# Nanobody variants against a nucleotidyltransferase domain-containing protein from Deinococci

Target sequence: MFNLERASEQAREHRVKRLELFGSAARGTPNPGDYDFLVEFEPLPPLEHGRMYLGLLDALEKLCDAKVDLLERTAIQNPYFLSAIEADRKVLYAA

Starting nanobody, numbered sequentially: QVQLVESGGGSVQAGGSLRLSCAASGNTSSIKLMGWFRQAPGKEREGVAALIIKYGITYYADSVKGRFTVSLDNAKNTVYLQMNSLKPEDTALYYCAANRTTALFSMLLPGLIDYWGQGTQVTVSA

Predicted starting complex, target first:
């Protein structure tokens, strides 16, 4: 089980506006094989956006000691996907 | 190491259709995103369409929305690009691309792509 305070610190350090957990880990599945996060960054130039994304991904994988899928909310064009995960979603950080 | 092999390119008249295939082999369990780029002579390589394998979330460049469809046969580790209503401006060398992250913004930044195929030519005549 990862530490919420450490996840929030990593979000702040990586220019995150909002970070949420979803999927099996959010549902409380013991020993999930993967962790699924939904992230929205502050508006950033493309190269800085890439740096923050990759840095956050690395930090979350270390924190979780597991594989992480880091999805960007603003890049998701399918509203049905967002609706489908709504019941599982847990907010970890909001600026 | 991942190898990507494209097929299905060719010549077609405007208004026609083609279906591109890209088979992935090697350490394919590490791949989270697969997609397609294209490069016309004298132009920069540009992202066309992609999908995030686990979730089936798709991305399309504005220039191809409604005409192109990206899909996956997970059992064969093969991604497809169905290209309908083709236009001469779709003429390009089409590259399969794969990433170990779910970062769709890599479709705007080719330098962040982990693996490339060798490309397959698509030519659309007026």
């Amino acid at each position: 089980m990862f530490n919420l305070e450490r996840a929030s610190e990593q979000a702040r350090e990586h220019r995150v506006k909002r970070l949420e957990l979803f999927g099996s880990a959010a549902r409380g599945t013991p020993n999930p094989g993967d962790y699924d996060f939904l992230v929205e960054f502050e508006p950033l130039p493309p190269l800085e956006h890439g740096r923050m994304y990759l840095g956050l991904l690395d930090a979350l994988e270390k924190l979780c000691d597991a594989k992480v899928d880091l999805l960007e909310r603003t890049a998701i064009q399918n509203p049905y996907f967002l609706s489908a995960i709504e019941a599982d979603r847990k907010v970890l950080y909001a600026a | 190491q991942v190898q990507l092999v494209e097929s299905g390119g060719g010549s077609v008249q405007a208004g026609g259709s083609l279906r591109l295939s890209c088979a992935a082999s090697g350490n394919t369990s590490s791949i989270k995103l697969m997609g397609w780029f294209r490069q016309a002579p004298g132009k920069e390589r540009e992202g066309v369409a992609a999908l995030i394998i686990k979730y089936g979330i798709t991305y399309y460049a504005d220039s191809v929305k409604g005409r192109f469809t990206v899909s996956l046969d997970n059992a064969k580790n093969t991604v497809y690009l169905q290209m309908n209503s083709l236009k001469p401006e779709d003429t390009a060398l089409y590259y399969c691309a794969a990433n170990r992250t779910t970062a769709l913004f890599s479709m705007l930044l080719p330098g962040l792509i982990d693996y490339w195929g060798q490309g397959t030519q698509v030519t659309v005549s007026a």

All structures and binding effects described here are computational predictions, not measurements.

## 1. I57→Y

Binder I57, in CDR2, rests against target I76 and F81. The I57→Y change seems to hurt predicted binding, so the starting design remains the baseline. Tyrosine hydrogen-bonds to the target backbone at A75 and Q77 but leaves F81, while binder F105 loses target H49. The polar gains may not repay the lost packing.

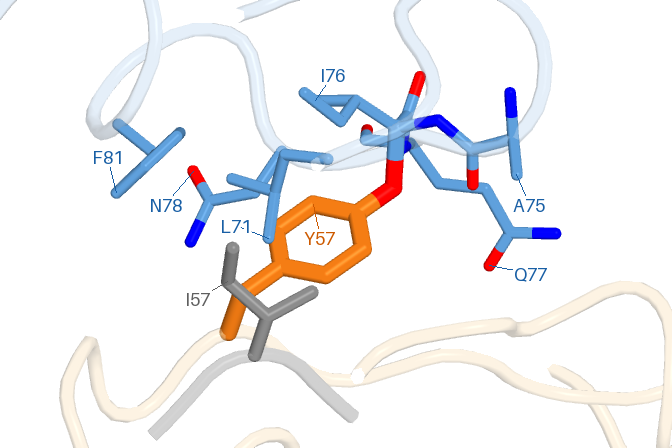
I57→Y near target A75, I76, Q77 and F81, with the old side chain gray, the new one orange and target residues blue. Dashes in these pictures mark polar contacts in a single prediction; only those that persist from model to model count as bonds in the text.

## 2. K32→N and K54→N

Binder K32 (CDR1) forms a salt bridge with target D69 and a hydrogen bond to the V68 backbone. Binder K54 (CDR2) pairs with target D34, D36 and D69. The substitutions are predicted to reduce affinity and are dropped. N32 bonds only to target K67, and N54 makes no stable contact, probably leaving the acidic cluster uncompensated.

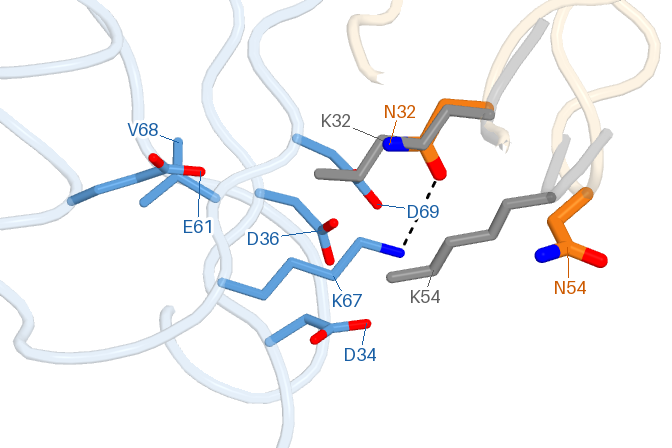
K32→N and K54→N with target D34, D36, K67, V68 and D69.

## 3. K54→R

Here binder K54, the partner of that aspartate cluster, is replaced alone. K54→R probably makes no difference to modelled binding, and lysine stays. Arginine keeps the same salt bridges, suggesting that either long, positive side chain serves.

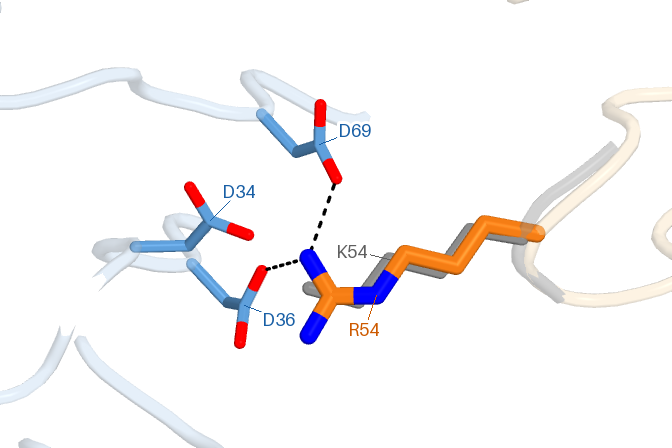
K54→R with target D34, D36 and D69.

## 4. T102→I

Binder T102, in CDR3, hydrogen-bonds to target Y53 and the L70 backbone and touches D69 and L71. With T102→I, the baseline is predicted to be outperformed, and this variant replaces it. Isoleucine lies along the target's D69–L71 strand, while binder A103 loses its backbone bond to Y53. Nonpolar packing may offset the lost hydrogen bonds in this background.

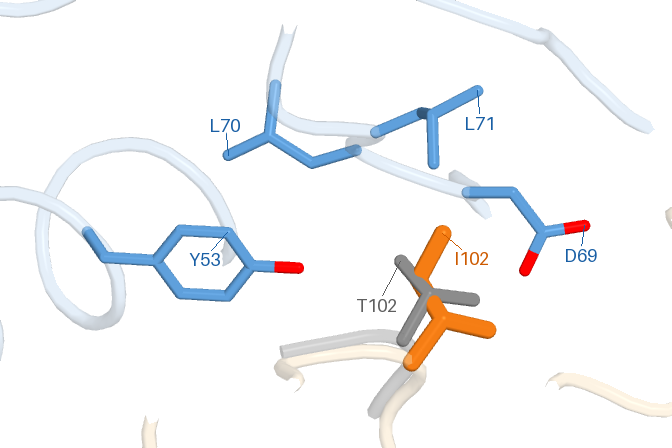
T102→I with target Y53, D69, L70 and L71.

## 5. I102→P and S106→T

Binder I102 covers target D69, L70 and L71, whereas S106, also in CDR3, has no stable contact. The variant carrying I102→P and S106→T is a weaker predicted binder than the baseline and is discarded. Proline loses L70, and T106 gains no partner. Proline may constrain the loop unfavorably, although neither substitution is isolated.

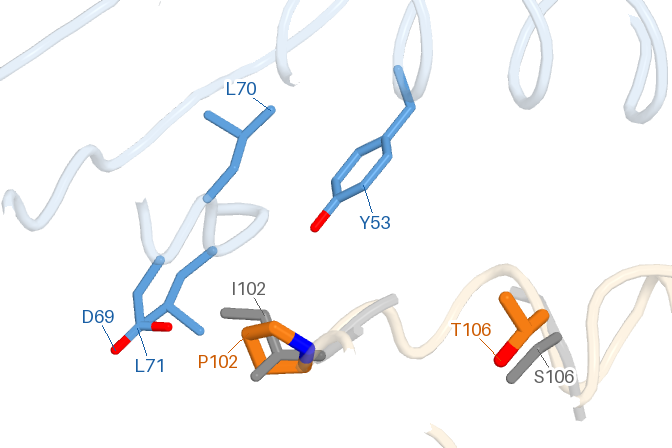
I102→P and S106→T with target Y53, D69, L70 and L71.

## 6. Y55→E and I102→V

Binder Y55, in CDR2, sits against target F22, D69, L71 and F81 and hydrogen-bonds to D36; I102 lines the D69–L71 strand. These changes seem to hurt predicted binding severely and are not kept. No reliable bound arrangement emerges, so contacts cannot be assigned. A glutamate among hydrophobic residues and aspartates is the likelier cause, but valine may contribute.

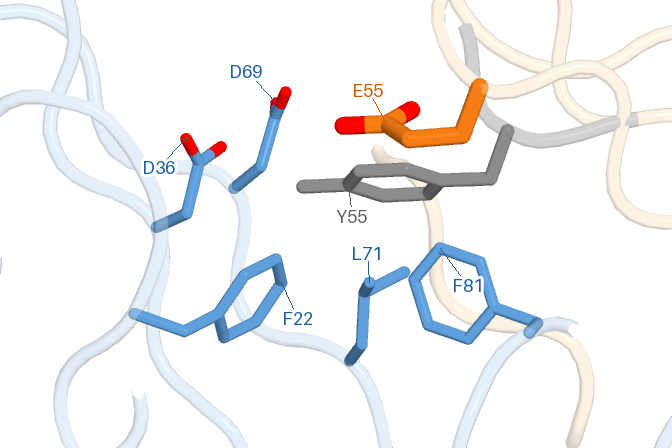
Y55→E with target F22, D36, D69, L71 and F81.

## 7. Y55→F and L108→Y

Binder Y55 occupies that same site, and L108 in CDR3 makes no lasting contact. The substitutions are predicted to enhance affinity and enter the baseline. F55 keeps the ring contacts and touches target D36 without a hydrogen bond, so the hydroxyl appears dispensable. Y108 finds no partner, though binder F105 regains target H49. The benefit cannot be assigned to either substitution.

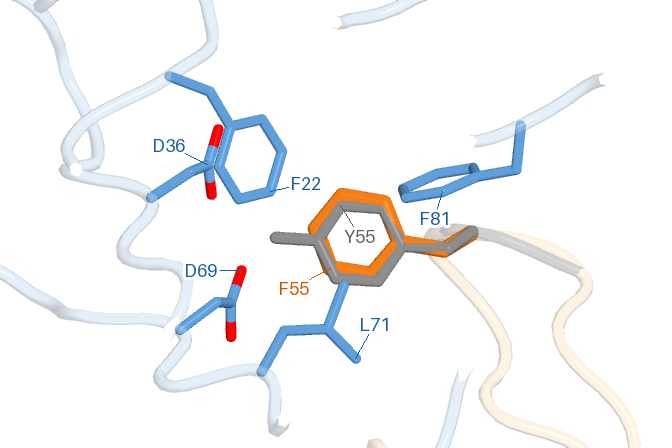
Y55→F with target F22, D36, D69, L71 and F81.

## 8. A103→G and L104→S

In CDR3, binder A103 touches target Y53 and L104 touches target A75. Together, A103→G and L104→S probably leave modelled binding unchanged, and the baseline stands. The G103 backbone bonds to Y53, and S104 bonds to target E72 through side chain and backbone. These gains may merely balance the lost nonpolar contacts.

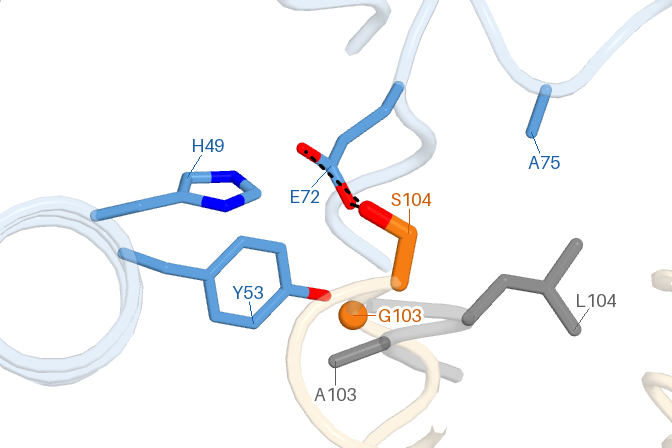
A103→G and L104→S with target H49, Y53, E72 and A75.

## 9. K54→A

Binder K54 still pairs with target D34, D36 and D69. If K54→A is made, the baseline is expected to be by far the better binder, so lysine is retained. Alanine only grazes D69. Given arginine's result, the loss points to a need for positive charge that reaches the cluster.

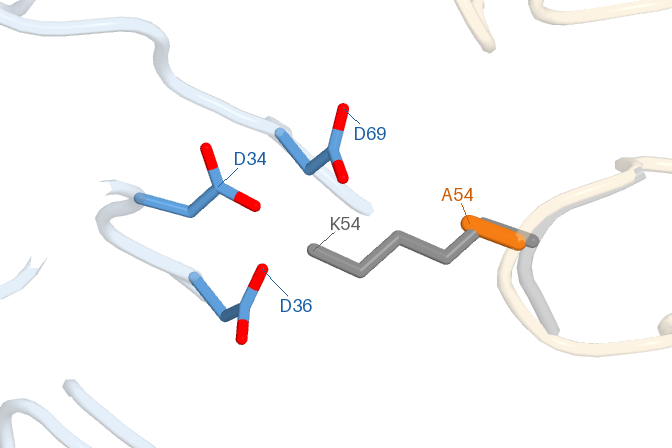
K54→A with target D34, D36 and D69.

## 10. A103→P

Binder A103 lies against Y53 on a target helix. The A103→P variant is a much weaker predicted binder than the baseline and is set aside. Proline still touches Y53, so the contacts do not explain the decline. Its ring may restrict the conformation that CDR3 needs.

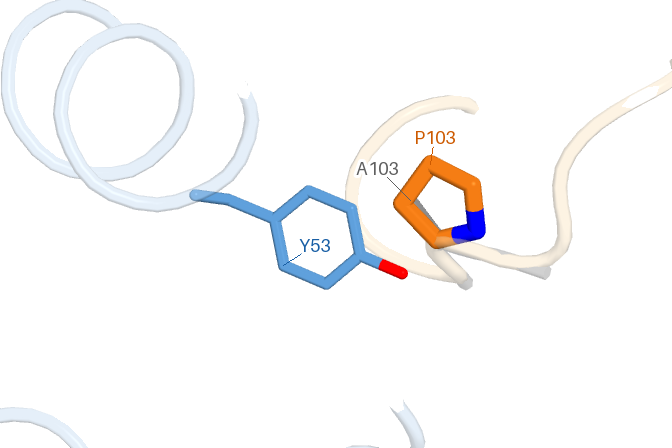
A103→P beside target Y53.

## 11. A103→G and L112→F

Binder A103 contacts target Y53, while L112, late in CDR3, has no persistent partner. These changes seem to help predicted binding, and both are carried forward. F112 reaches target L47, G50 and L54, and the backbones of binder G103 and L104 bond to Y53 and E72, respectively. The ring's coverage of a hydrophobic helix face plausibly helps, although glycine may share the credit.

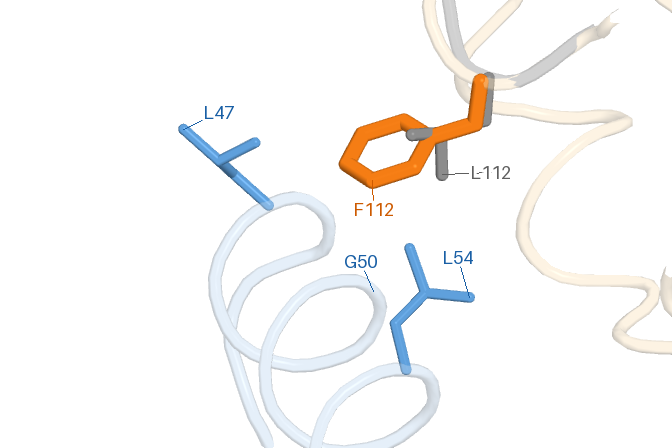
L112→F with target L47, G50 and L54.

## 12. G103→I and F105→L

The backbone of binder G103 bonds to target Y53, and F105 in CDR3 covers target G50, Y53 and L54. The substitutions are predicted to reduce affinity, leaving the baseline in place. I103 touches Y53 without the hydrogen bond, and L105 shifts to target P46 and H49. Crowding at 103 or poorer helix coverage could be responsible.

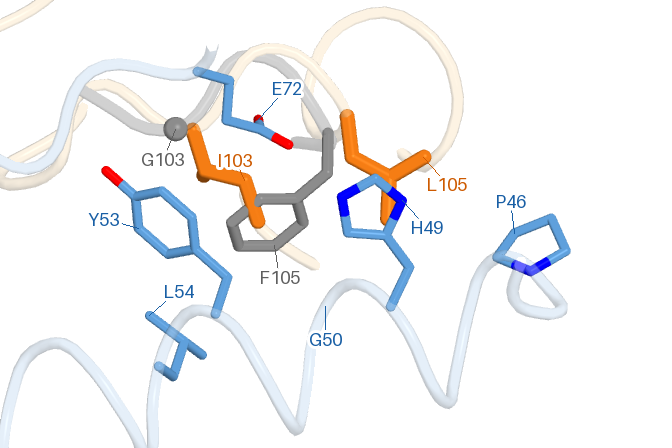
G103→I and F105→L with target P46, H49, G50, Y53 and L54.

## 13. F105→S and L109→D

Binder F105 lies on the same helix face, and L109 in CDR3 meets target P46. F105→S with L109→D probably has no net effect on modelled binding, and neither is adopted. S105 only brushes the target, and D109 loses contact. New contacts may compensate: binder Y60 with target Q77, L104 with H49, and M107 with A75.

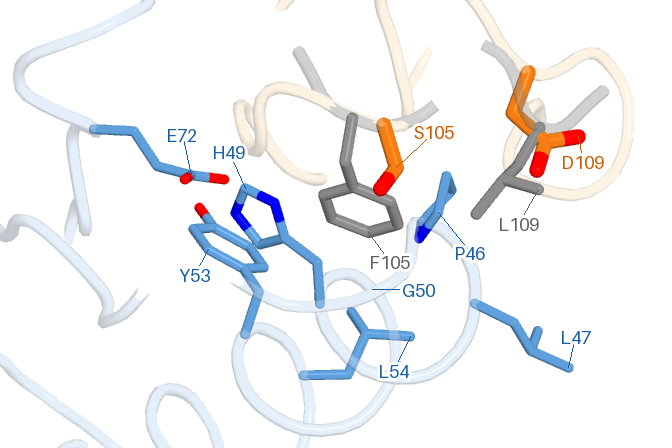
F105→S and L109→D with target P46, G50, Y53 and L54.

## 14. L104→R and F112→R

Binder L104 touches target A75 and bonds through its backbone to E72; F112 covers target L47, G50 and L54. With L104→R and F112→R, the baseline is expected to remain much the better binder and is kept. R104 gains a salt bridge to E72 and a hydrogen bond to target H49, but R112 retains only L54. Placing charge on hydrophobic surfaces may cost more than these bonds return.

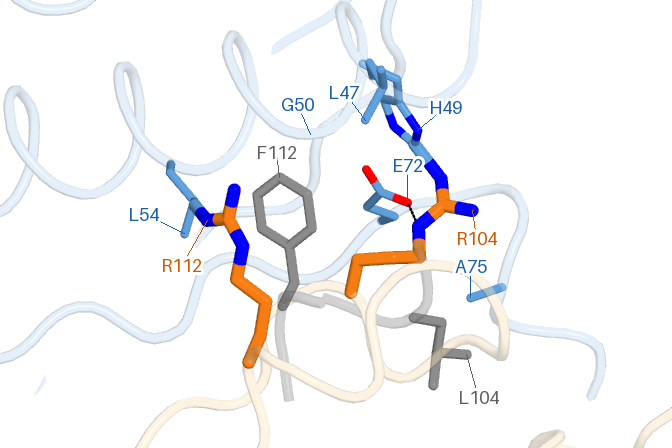
L104→R and F112→R with target L47, H49, L54, E72 and A75.

## 15. L109→I

Binder L109 rests on target P46. The L109→I variant is predicted to bind about as well as the baseline, which is unchanged. Isoleucine also reaches target L47, while binder F55 loses target D36. This position appears tolerant, consistent with the earlier aspartate variant.

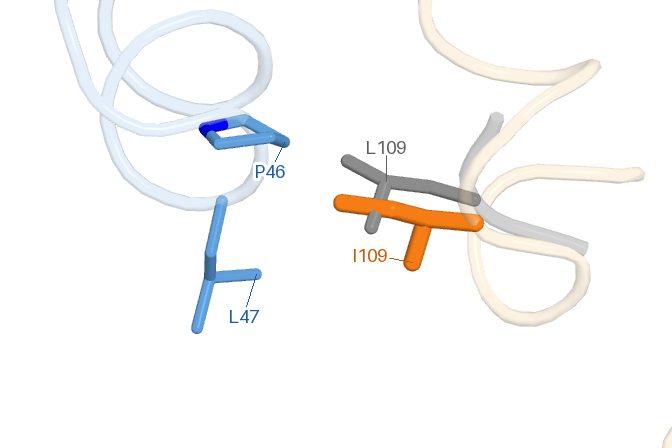
L109→I with target P46 and L47.

## 16. T101→S

Binder T101, in CDR3, contacts L57 on the target helix. The T101→S change seems to do nothing to predicted binding, and threonine stays. Serine only skims target Y53, L54 and L57, suggesting that the threonine methyl group contributes little.

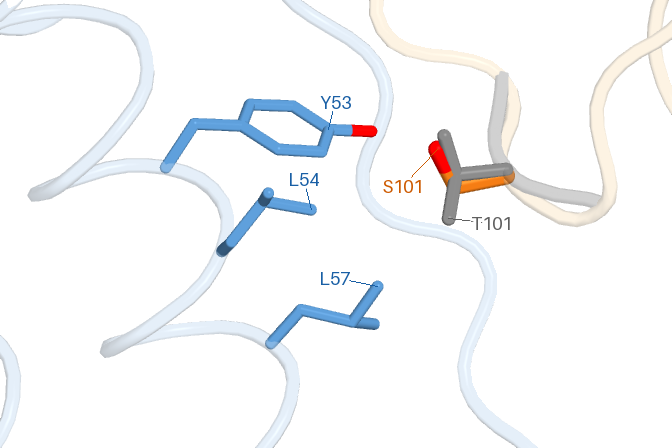
T101→S with target Y53, L54 and L57.

## 17. I102→T and S106→T

Binder I102 lies along target D69–L71, and S106 has no stable contact. The substitutions are predicted to enhance affinity and are adopted. T102 restores hydrogen bonds to target Y53 and the L70 backbone, and binder K32 and Y60 bond to the target backbone at V68 and Q77. T106 makes no lasting contact. Because isoleucine was favored earlier, the preference at 102 may depend on the surrounding loop, or T106 may help indirectly.

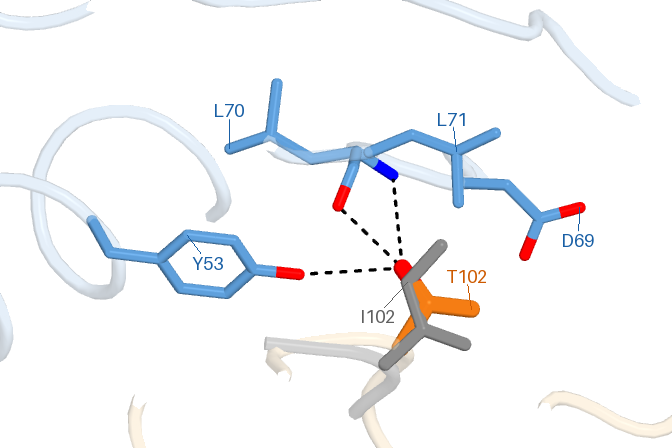
I102→T with target Y53, D69, L70 and L71.

## Final design

Variant 17 is the best overall, with a confidently modelled interface and much better predicted binding than the start. It carries Y55→F, A103→G, S106→T, L108→Y and L112→F.

Final sequence: QVQLVESGGGSVQAGGSLRLSCAASGNTSSIKLMGWFRQAPGKEREGVAALIIKFGITYYADSVKGRFTVSLDNAKNTVYLQMNSLKPEDTALYYCAANRTTGLFTMYLPGFIDYWGQGTQVTVSA

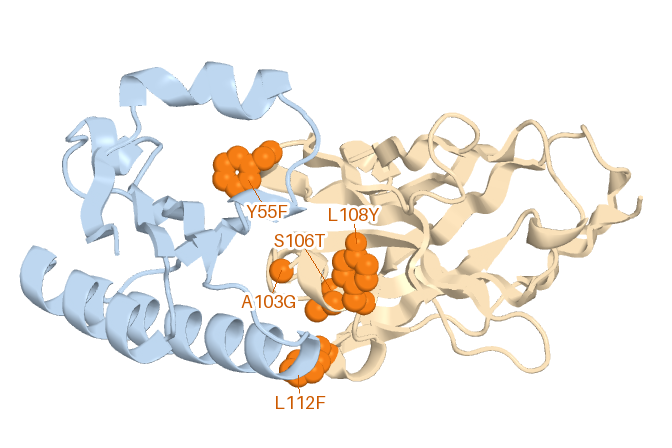
The final complex, with the target pale blue, the binder pale orange and side chains that differ from the start as orange spheres.

## What the predictions favor

The predictions favor lysine or arginine at binder position 54, facing target D34, D36 and D69, with binder K32 also engaging D69. The best designs place phenylalanine at 55 against target F22, L71 and F81, and isoleucine is preferred to tyrosine at 57.

In CDR3, they favor threonine or isoleucine at 102 beside the target's D69–L71 strand, depending on background. Glycine at 103, bonded to target Y53, is favored together with phenylalanine at 112 on target L47 and L54. Binder positions 101 and 109 appear more permissive, as does 105 in one paired substitution.

The clearest things to avoid are alanine at 54 and proline at 103. Glutamate at 55, proline at 102, isoleucine at 103 and arginines at 104 and 112 are also suspect, though each appears only in a pair. Additional hydrogen bonds or salt bridges do not reliably improve predicted binding when they displace hydrophobic packing.